R25 is the residue to notice first at this site: a positively charged side chain on a target helix, close to the greasy L26 and L30. The target is a CBS domain protein from Rhodospirillales, and the binder is a nanobody.

Target sequence: MRVAEIMTRDVHFLSPDASVQQAARLMAELDVGALPVGEAADLRGILTDRDVLIRVVAQGRDPATTPVAAVMSSDVLTCTGEEPVEAVLLRMESRQVRRVPVLEEGRVVGMLGARAILAVAGKAAADDGGPGGRGPLR

Starting nanobody sequence: QVKLEESGGGLVQAGGSLRLSCAASGSTSSILLMGWFRQAPGKEREFVADIGMRKGTIYYADSVKGRFTIYRDNYKNTVYLQMNSLKPEDTAVYYCNAAVRYSSELYWGQGTQVTVSS

The two are predicted to dock like this:
Amino acid sequence: MRVAEIMTRDVHFLSPDASVQQAARLMAELDVGALPVGEAADLRGILTDRDVLIRVVAQGRDPATTPVAAVMSSDVLTCTGEEPVEAVLLRMESRQVRRVPVLEEGRVVGMLGARAILAVAGKAAADDGGPGGRGPLR
Amino acid sequence: QVKLEESGGGLVQAGGSLRLSCAASGSTSSILLMGWFRQAPGKEREFVADIGMRKGTIYYADSVKGRFTIYRDNYKNTVYLQMNSLKPEDTAVYYCNAAVRYSSELYWGQGTQVTVSS
């Protein structure tokens, strides 16, 4: 199974200058735990709900005045739509990330989540009738 | 494209009330959040309140909680801010804003002046 078959194509981007409060409000409204930062043709980073918890709340920063750029991850693991989902899952586990932007020709065309990969892997294992399972992914 | 038009500002005595309105036009089905920011002279623009267009979830700044109420007209693309128990420190230009799908930028209205005299 390829990344393009299970990736989310409806991707919303944060401005690097947006406040963390705005980012959290958009995560809640969109029901997502991570948003890429920048634009489709200019990926600058990624912000997750865990980043907000650890880098803002735990540090006592004010979400209303903290810009996304100050707390985002700028070294972003990415993948392509043609890659096997299993190969990307191994890289996600190695980097301890649960969300990966999907690039095509230097543009973000989707987002891939570990939950989506594991859901497909669990279904494939059930269809084969064999025991399936992977360790928890963080 | 989304356009925002505020109304309802004015001069009011401390302890009084005003209701602000923000009418959205254009591609209004793309709006995710609508709400209000304010900017007092010499200060940064600050969040006041917003409402989610899909879930209806409302958030308030601590400084206005219990005094201000944001709500939406179900039949119009209009959001209201009912401001009660107004204080002189509520004096500011109030801006309607919207976050829309597929844009990383916020859309802003032109602003409406609220002046609370003591």
């Amino acid at each position: 199974m390829r990344v393009a078959e299970i990736m989310t194509r409806d991707v919303h981007f944060l401005s690097p200058d947006a406040s963390v409060q705005q980012a959290a409000r958009l995560m809640a409204e969109l029901d997502v735990g991570a948003l890429p930062v920048g634009e489709a043709a200019d990926l600058r980073g990624i912000l997750t709900d865990r980043d907000v918890l650890i880098r803002v709340v735990a540090q006592g920063r004010d979400p209303a005045t903290t810009p996304v750029a100050a707390v985002m991850s700028s070294d972003v693991l990415t993948c392509t739509g043609e890659e096997p989902v299993e190969a990307v899952l191994l890289r996600m586990e190695s980097r301890q990330v649960r969300r990966v932007p999907v690039l095509e020709e230097g543009r973000v065309v989707g987002m891939l989540g570990a939950r989506a990969i594991l859901a497909v892997a669990g279904k494939a294992a059930a269809d084969d009738g064999g025991p399936g399972g992977r360790g928890p992914l963080r | 494209q989304v356009k925002l038009e505020e109304s309802g500002g004015g001069l009011v005595q401390a302890g009084g009330s005003l209701r602000l309105s923000c009418a959205a036009s254009g591609s209004t089905s793309s709006i995710l959040l609508m709400g209000w920011f304010r900017q007092a002279p010499g200060k940064e623009r600050e969040f006041v309140a917003d409402i989610g267009m899909r879930k209806g979830t409302i958030y308030y700044a601590d400084s206005v909680k219990g005094r201000f109420t944001i709500y939406r007209d179900n039949y119009k693309n209009t959001v209201y801010l009912q401001m009660n128990s107004l204080k002189p420190e509520d004096t500011a230009v109030y801006y309607c804003n919207a976050a829309v799908r597929y844009s990383s930028e916020l859309y802003w209205g032109q602003g409406t002046q609220v002046t609370v005299s003591s």

Numbering runs sequentially along each chain. In the starting design, the binder's D50 forms a salt bridge with R25, while its L33 and Y59 pack against the same residue. L32 and L33, from CDR1, cover L26 and L30. From CDR2, R54 and K55 reach the target's acidic D31. From CDR3, R101 pairs with the acidic D10, and S104 settles among F13, L14 and S15.

Structures and binding effects alike are model predictions, not measurements. Each mutation below is made on the best design so far.

## V100L

V100 sits in the binder's CDR3 and only just comes near the target's H12. What's the likely effect of V100L, which swaps one greasy side chain for a slightly longer one?

Likely a gain in binding, by prediction, so L100 is carried forward. L100 itself still hardly meets H12. Nearby, R101 gains a backbone H-bond to H12, while S104 loses its H-bond to E39. Leucine's extra length may help settle the loop, but the contacts don't prove it.

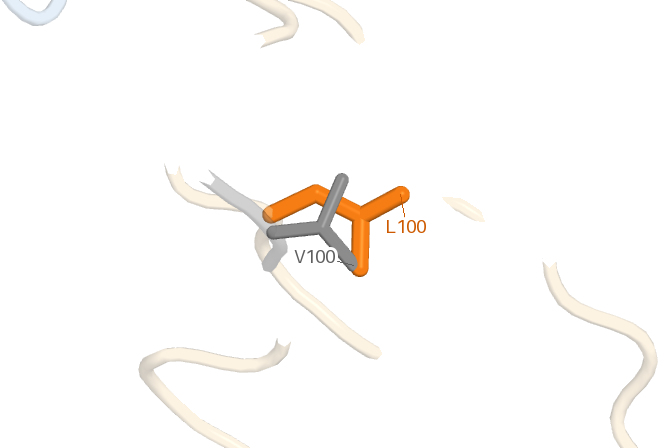
Close-up of V100L, with the old side chain gray and the new one orange; target residues are blue in these views, though none is close enough to be drawn here. These views use one predicted model apiece and draw its polar contacts as dashes; a bond that most other predictions lack is treated as absent in the text.

## L33Y + I51W

L33 in CDR1 packs on the target's R25, L26 and E29; I51 in CDR2 lies at the edge of R25. Does binding survive L33Y + I51W intact?

No, it is predicted to weaken, and by a large margin. The best design so far keeps L33 and I51. The model can't place either new side chain reliably, so there are no contacts to interpret. Both newcomers are bulky aromatics, and crowding is a reasonable guess, though the pair can't be separated.

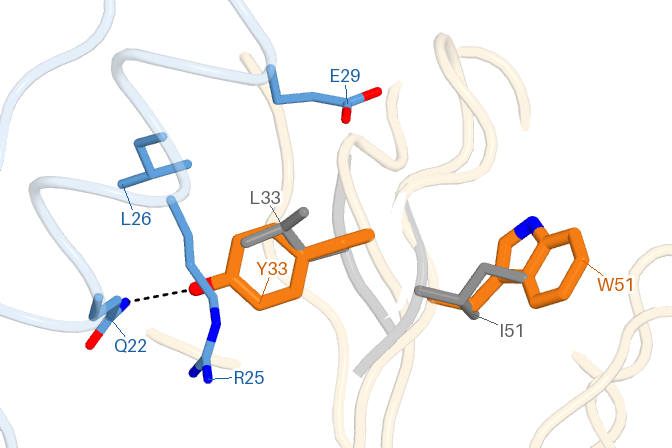
Close-up of L33Y + I51W, with the target's Q22, R25, L26 and E29.

## L32I + I51T

L32 in CDR1 packs on the target's L26 and L30, and I51 again lies beside R25. Is L32I + I51T harmful or helpful to the complex with the target?

Harmful, according to the prediction, so neither mutation is kept. I32 now packs on H12, E29 and L30 but no longer on L26; T51 stays at the margin of R25. Y102 gains an H-bond to D10, while R101 loses its backbone H-bond to H12. Losing the leucine pairing with L26 may matter, but two changes were made at once.

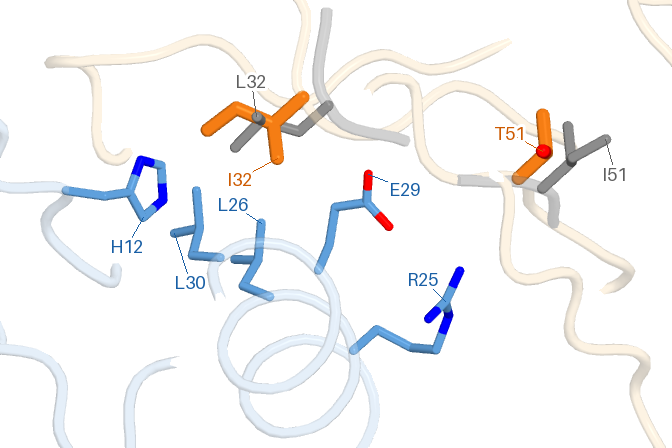
Close-up of L32I + I51T, with the target's H12, R25, L26, E29 and L30.

## L33V

Here L33, which packs on R25, L26 and E29, is changed alone. Could you judge whether L33V turns this nanobody into a better or a worse binder?

A much worse binder, the model predicts, and L33 stays. V33 has no reliable placement, so its contacts are unknown. Valine is shorter than leucine and may fill the space poorly.

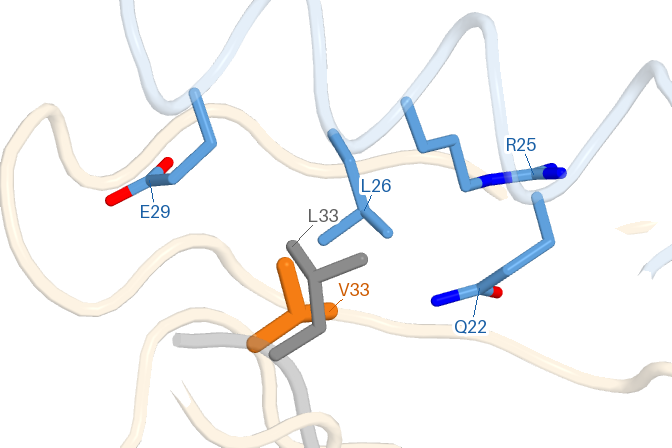
Close-up of L33V, with the target's Q22, R25, L26 and E29.

## L33M + A99K

L33 packs on R25, L26 and E29, while A99 in CDR3 lies near Q22 and L26 with little contact. What's the likely effect of L33M + A99K?

Likely a large loss in binding, so the best design so far is unchanged. M33 keeps all three of L33's contacts, and K99 moves to the fringe of H12. Elsewhere, K55 gives up its salt bridge with D31 and turns to E29 instead. That lost charge pairing may contribute, but the contacts can't say which mutation is responsible.

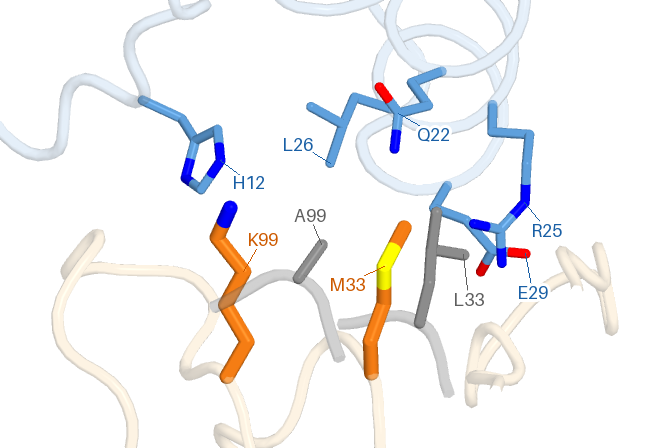
Close-up of L33M + A99K, with the target's H12, Q22, R25, L26 and E29.

## L32F

L32 packs on the target's L26 and L30. Does binding survive when that leucine becomes a phenylalanine, L32F?

No, it is expected to weaken greatly, and L32 remains. The model gives no dependable position for F32. Phenylalanine is greasy too, so polarity is not the obvious problem; its larger, rigid ring may not fit between the neighbors.

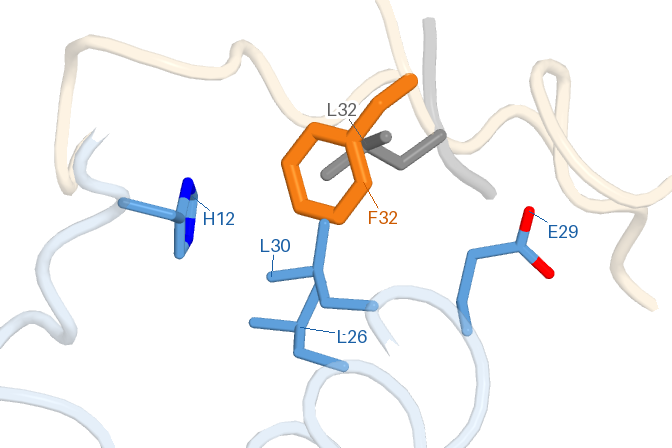
Close-up of L32F, with the target's H12, L26, E29 and L30.

## L33Y + G52R

L33 packs on R25, L26 and E29. G52, in CDR2, has no side chain and lies just beside R25 and E29. Is L33Y + G52R harmful or helpful to the complex?

Harmful, and by a wide margin in the prediction; L33 and G52 are retained. Neither new side chain is placed with confidence. R52 would bring a positive charge into the neighborhood of R25, a possible source of repulsion, but Y33 may be at fault instead.

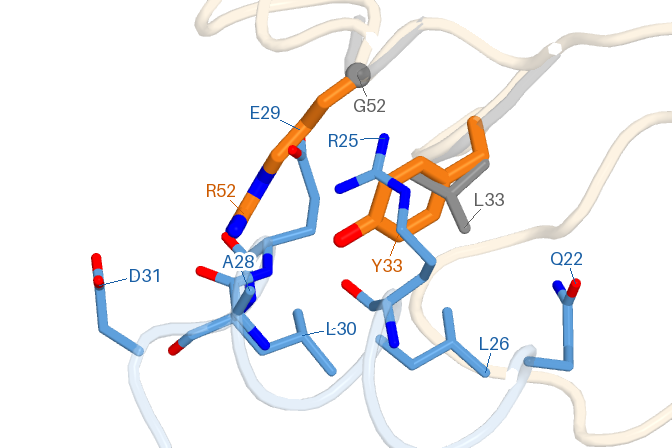
Close-up of L33Y + G52R laid onto the earlier design's pose, with the target's Q22, R25, L26, A28, E29, L30 and D31.

## R101G + S103G

In CDR3, R101 packs on D10, forms a salt bridge with it, and makes a backbone H-bond to H12. S103 lies loosely by H12 and F13. Does R101G + S103G make a better or a worse binder?

A far worse one, by prediction, so both original residues stay. G101 keeps the backbone H-bond to H12, but the salt bridge with D10 disappears with the side chain. G103 is left near F13 only. The lost charge pairing is a likely cause, though removing two side chains may also loosen the loop.

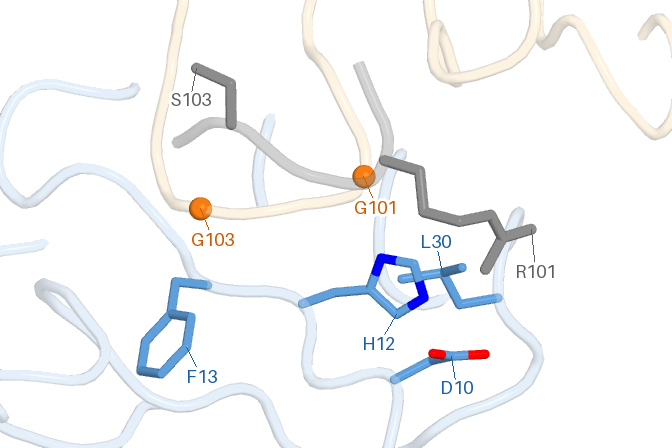
Close-up of R101G + S103G, with the target's D10, H12, F13 and L30.

## Y102K

Y102 in CDR3 only grazes the target's D10 in the best design so far. Lysine could offer that acid a positive charge. What's the likely effect of Y102K?

Likely a loss in binding, so Y102 is kept. K102 does form a salt bridge with D10, and adds packing there and a backbone H-bond to H12. R101, however, loses its own backbone H-bond to H12. With R101 already serving D10, a second positive charge may bring repulsion along with attraction.

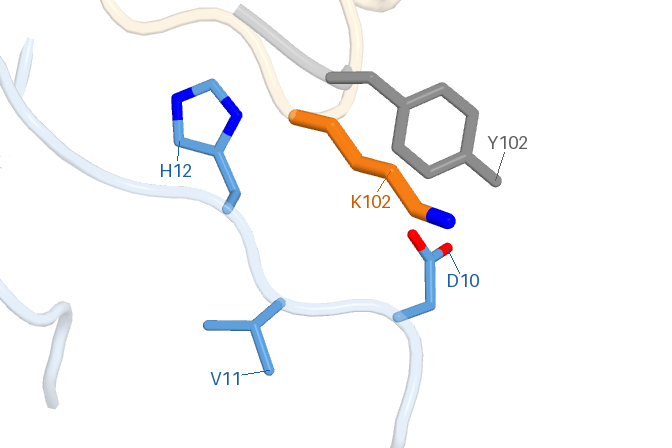
Close-up of Y102K, with the target's D10, V11 and H12.

## R101H

R101 packs on D10, pairs with its charge, and makes a backbone H-bond to H12. Does binding survive R101H intact?

No, the prediction is that it weakens, and R101 stays. H101 still packs on D10 and keeps the backbone H-bond to H12, but the salt bridge is gone. Histidine is mostly uncharged at neutral pH, which plausibly makes it a poorer partner for an acid. New contacts, including an H-bond from Y102 to D10, don't make up for it.

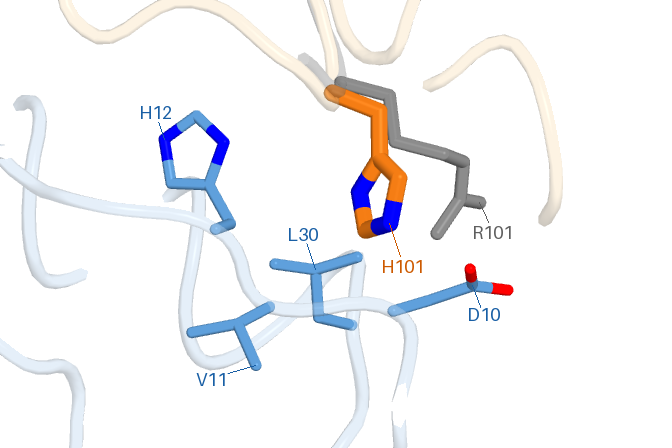
Close-up of R101H, with the target's D10, V11, H12 and L30.

## L32I

L32 packs on the target's L26 and L30. This time isoleucine is tried there without a partner. Is L32I harmful or helpful?

Harmful, the model predicts, so L32 holds its place. I32 packs on L26 and L30 as before and adds H12 and E29, so the contact list doesn't explain the loss. Isoleucine is the same size as leucine but branches differently, and a poorer fit is possible. This result also shows that L32I can be unfavorable without I51T.

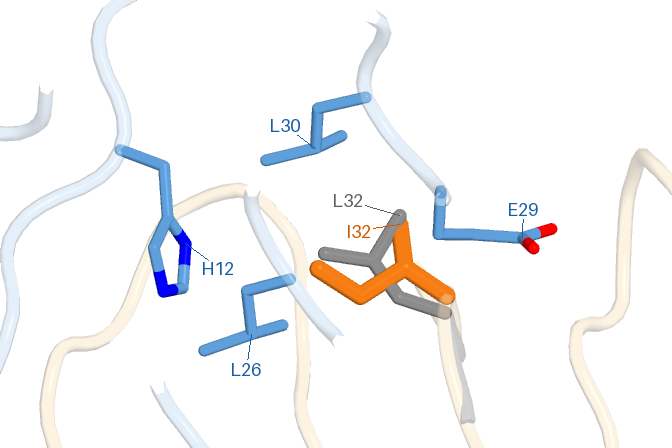
Close-up of L32I, with the target's H12, L26, E29 and L30.

## L32V + D50Q

L32 packs on L26 and L30, while D50 in CDR2 packs on R25 and forms a salt bridge with it. Could you say whether L32V + D50Q gives a better or a worse binder?

A much worse binder, by prediction, and neither mutation is carried forward. V32 reaches only L30. Q50 makes H-bonds to Q22 and R25, but glutamine has no charge to balance R25's. That is a plausible cost, though the smaller V32 may share the blame.

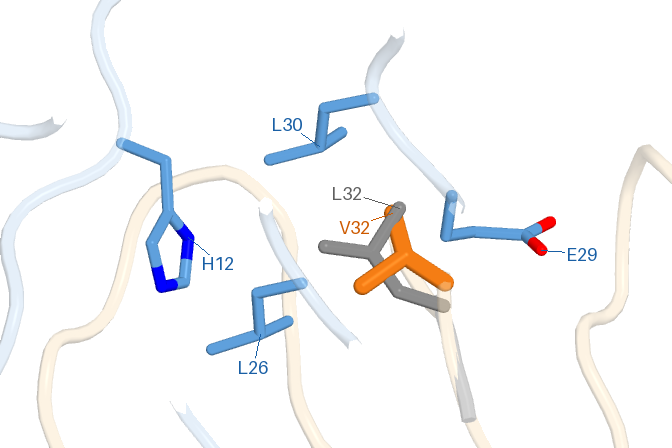
Close-up of L32V from this design, with the target's H12, L26, E29 and L30.

## L100D

L100, the leucine now in CDR3, lies at the edge of H12 without real contact. What's the likely effect of L100D, which trades grease for negative charge?

Likely a loss in binding, so L100 remains. D100 even gains a backbone H-bond to H12, so the contacts don't account for the result. The loop may simply favor a greasy side chain here over a charged one.

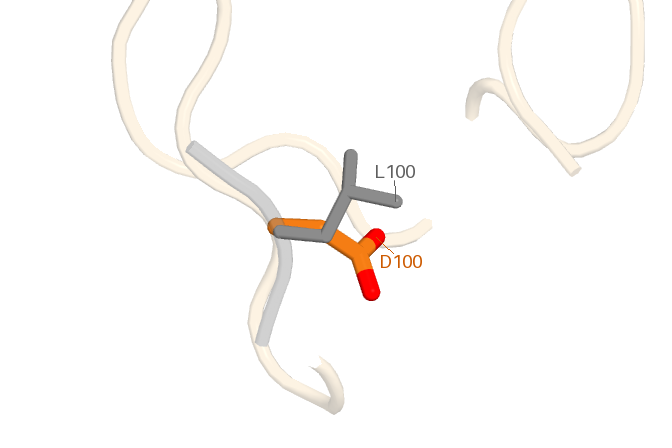
Close-up of L100D, with no target residue close enough to be drawn.

## M53V + Y59L

Both residues are in CDR2. M53 makes a backbone H-bond to the target's E29, and Y59 packs on R25. Does binding survive M53V + Y59L intact?

Yes, and it is predicted to improve, so V53 and L59 join L100 in the best design so far. V53 keeps the backbone H-bond. L59 packs on Q21 as well as R25, and T57 gains an H-bond to R25. Less favorably, E105 now lies near the like-charged E39. Leucine's compact, greasy side chain may suit this spot, but the gain belongs to the pair.

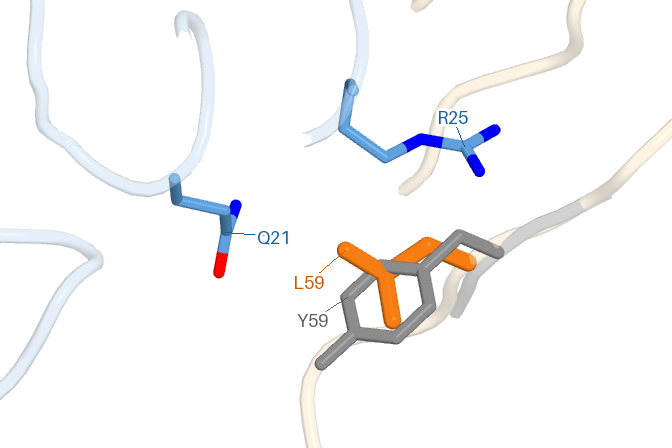
Close-up of Y59L from this design, with the target's Q21 and R25.

## L33F

L33 still packs on R25, L26 and E29. Is L33F, a larger greasy side chain, harmful or helpful to the complex with the target?

Harmful, with a large predicted loss; L33 stays. F33 touches the same three residues, yet L32 loses its packing on L26 and F47 its packing on Q21. Since the smaller valine also fared badly here, the space may suit leucine's size closely.

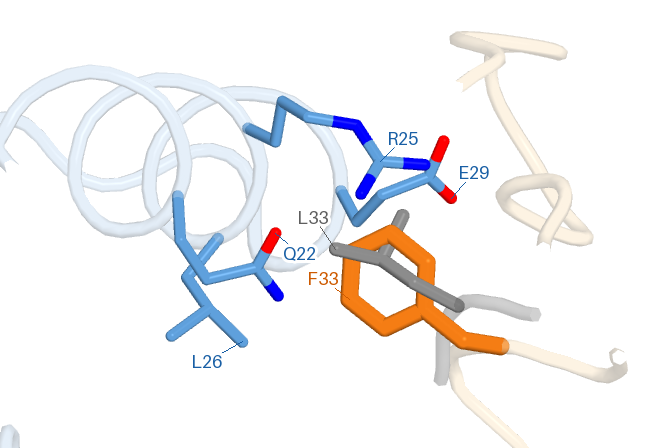
Close-up of L33F, with the target's Q22, R25, L26 and E29.

## D50E + L59Y

D50 forms a salt bridge with R25, and L59 packs on Q21 and R25. Would D50E + L59Y, which lengthens the acid and restores the tyrosine, make a better or a worse binder?

A worse binder, the prediction says, so D50 and L59 are kept. E50 preserves the salt bridge and also packs on R25, but Y59 loses Q21, and T57 loses both its H-bonds to R25. The longer acid may disturb that arrangement, though the returning tyrosine could be equally responsible.

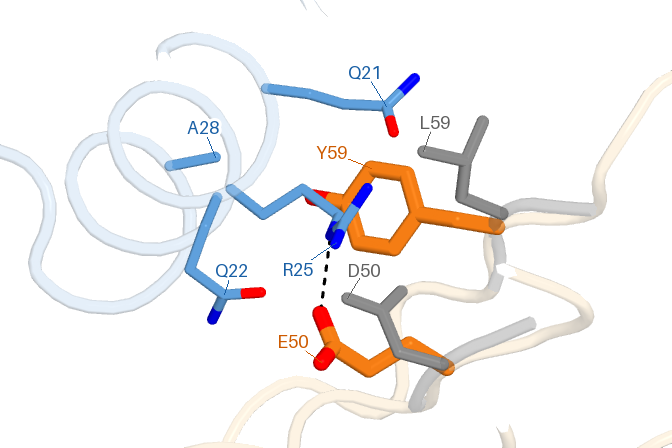
Close-up of D50E + L59Y, with the target's Q21, Q22, R25 and A28.

## The overall best

The overall best design carries V100L + M53V + Y59L and is predicted to bind far better than the starting design.

Final nanobody sequence: QVKLEESGGGLVQAGGSLRLSCAASGSTSSILLMGWFRQAPGKEREFVADIGVRKGTILYADSVKGRFTIYRDNYKNTVYLQMNSLKPEDTAVYYCNAALRYSSELYWGQGTQVTVSS

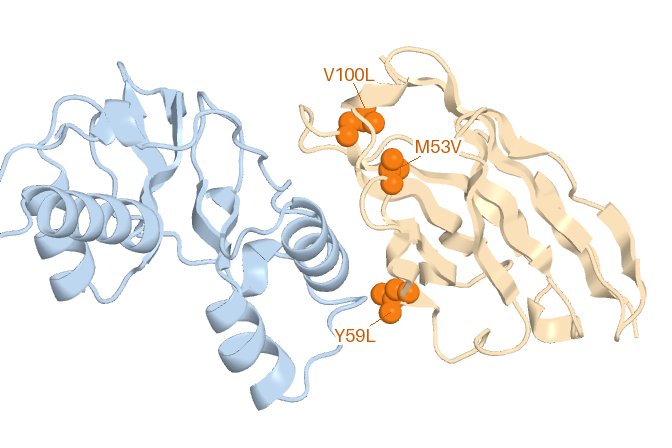
The whole final complex, with the target pale blue, the binder pale orange, and the side chains that differ from the start shown as orange spheres.

## What this target wants from a binder

The predictions favor leucine at binder positions 32 and 33, against the target's L26 and its neighbors. At 33, valine and phenylalanine each lose heavily alone; tyrosine and methionine lose in company. At 32, isoleucine and phenylalanine lose alone, and valine loses alongside D50Q. Being greasy is not enough; shape seems to count.

Around R25, an acid at 50 makes sense, and aspartate is the safest choice, although both replacements came with a second mutation. Leucine at 59 looks promising, with the same doubt. Position 53 contributes through its backbone, which valine preserves.

Facing D10, arginine at 101 is favored over histidine, and adding lysine at 102 does not help. Leucine at 100 is favored over valine and aspartate, despite touching little. R54, K55 and S104 make sensible contacts with E29, D31 and the F13 loop, but were never mutated, so their importance is untested.

Avoid bulky aromatics at 32 and 33, and avoid giving up the charge pairing with D10. Above all, don't judge a mutation by counting its new contacts: several designs gained some and were still predicted to bind worse.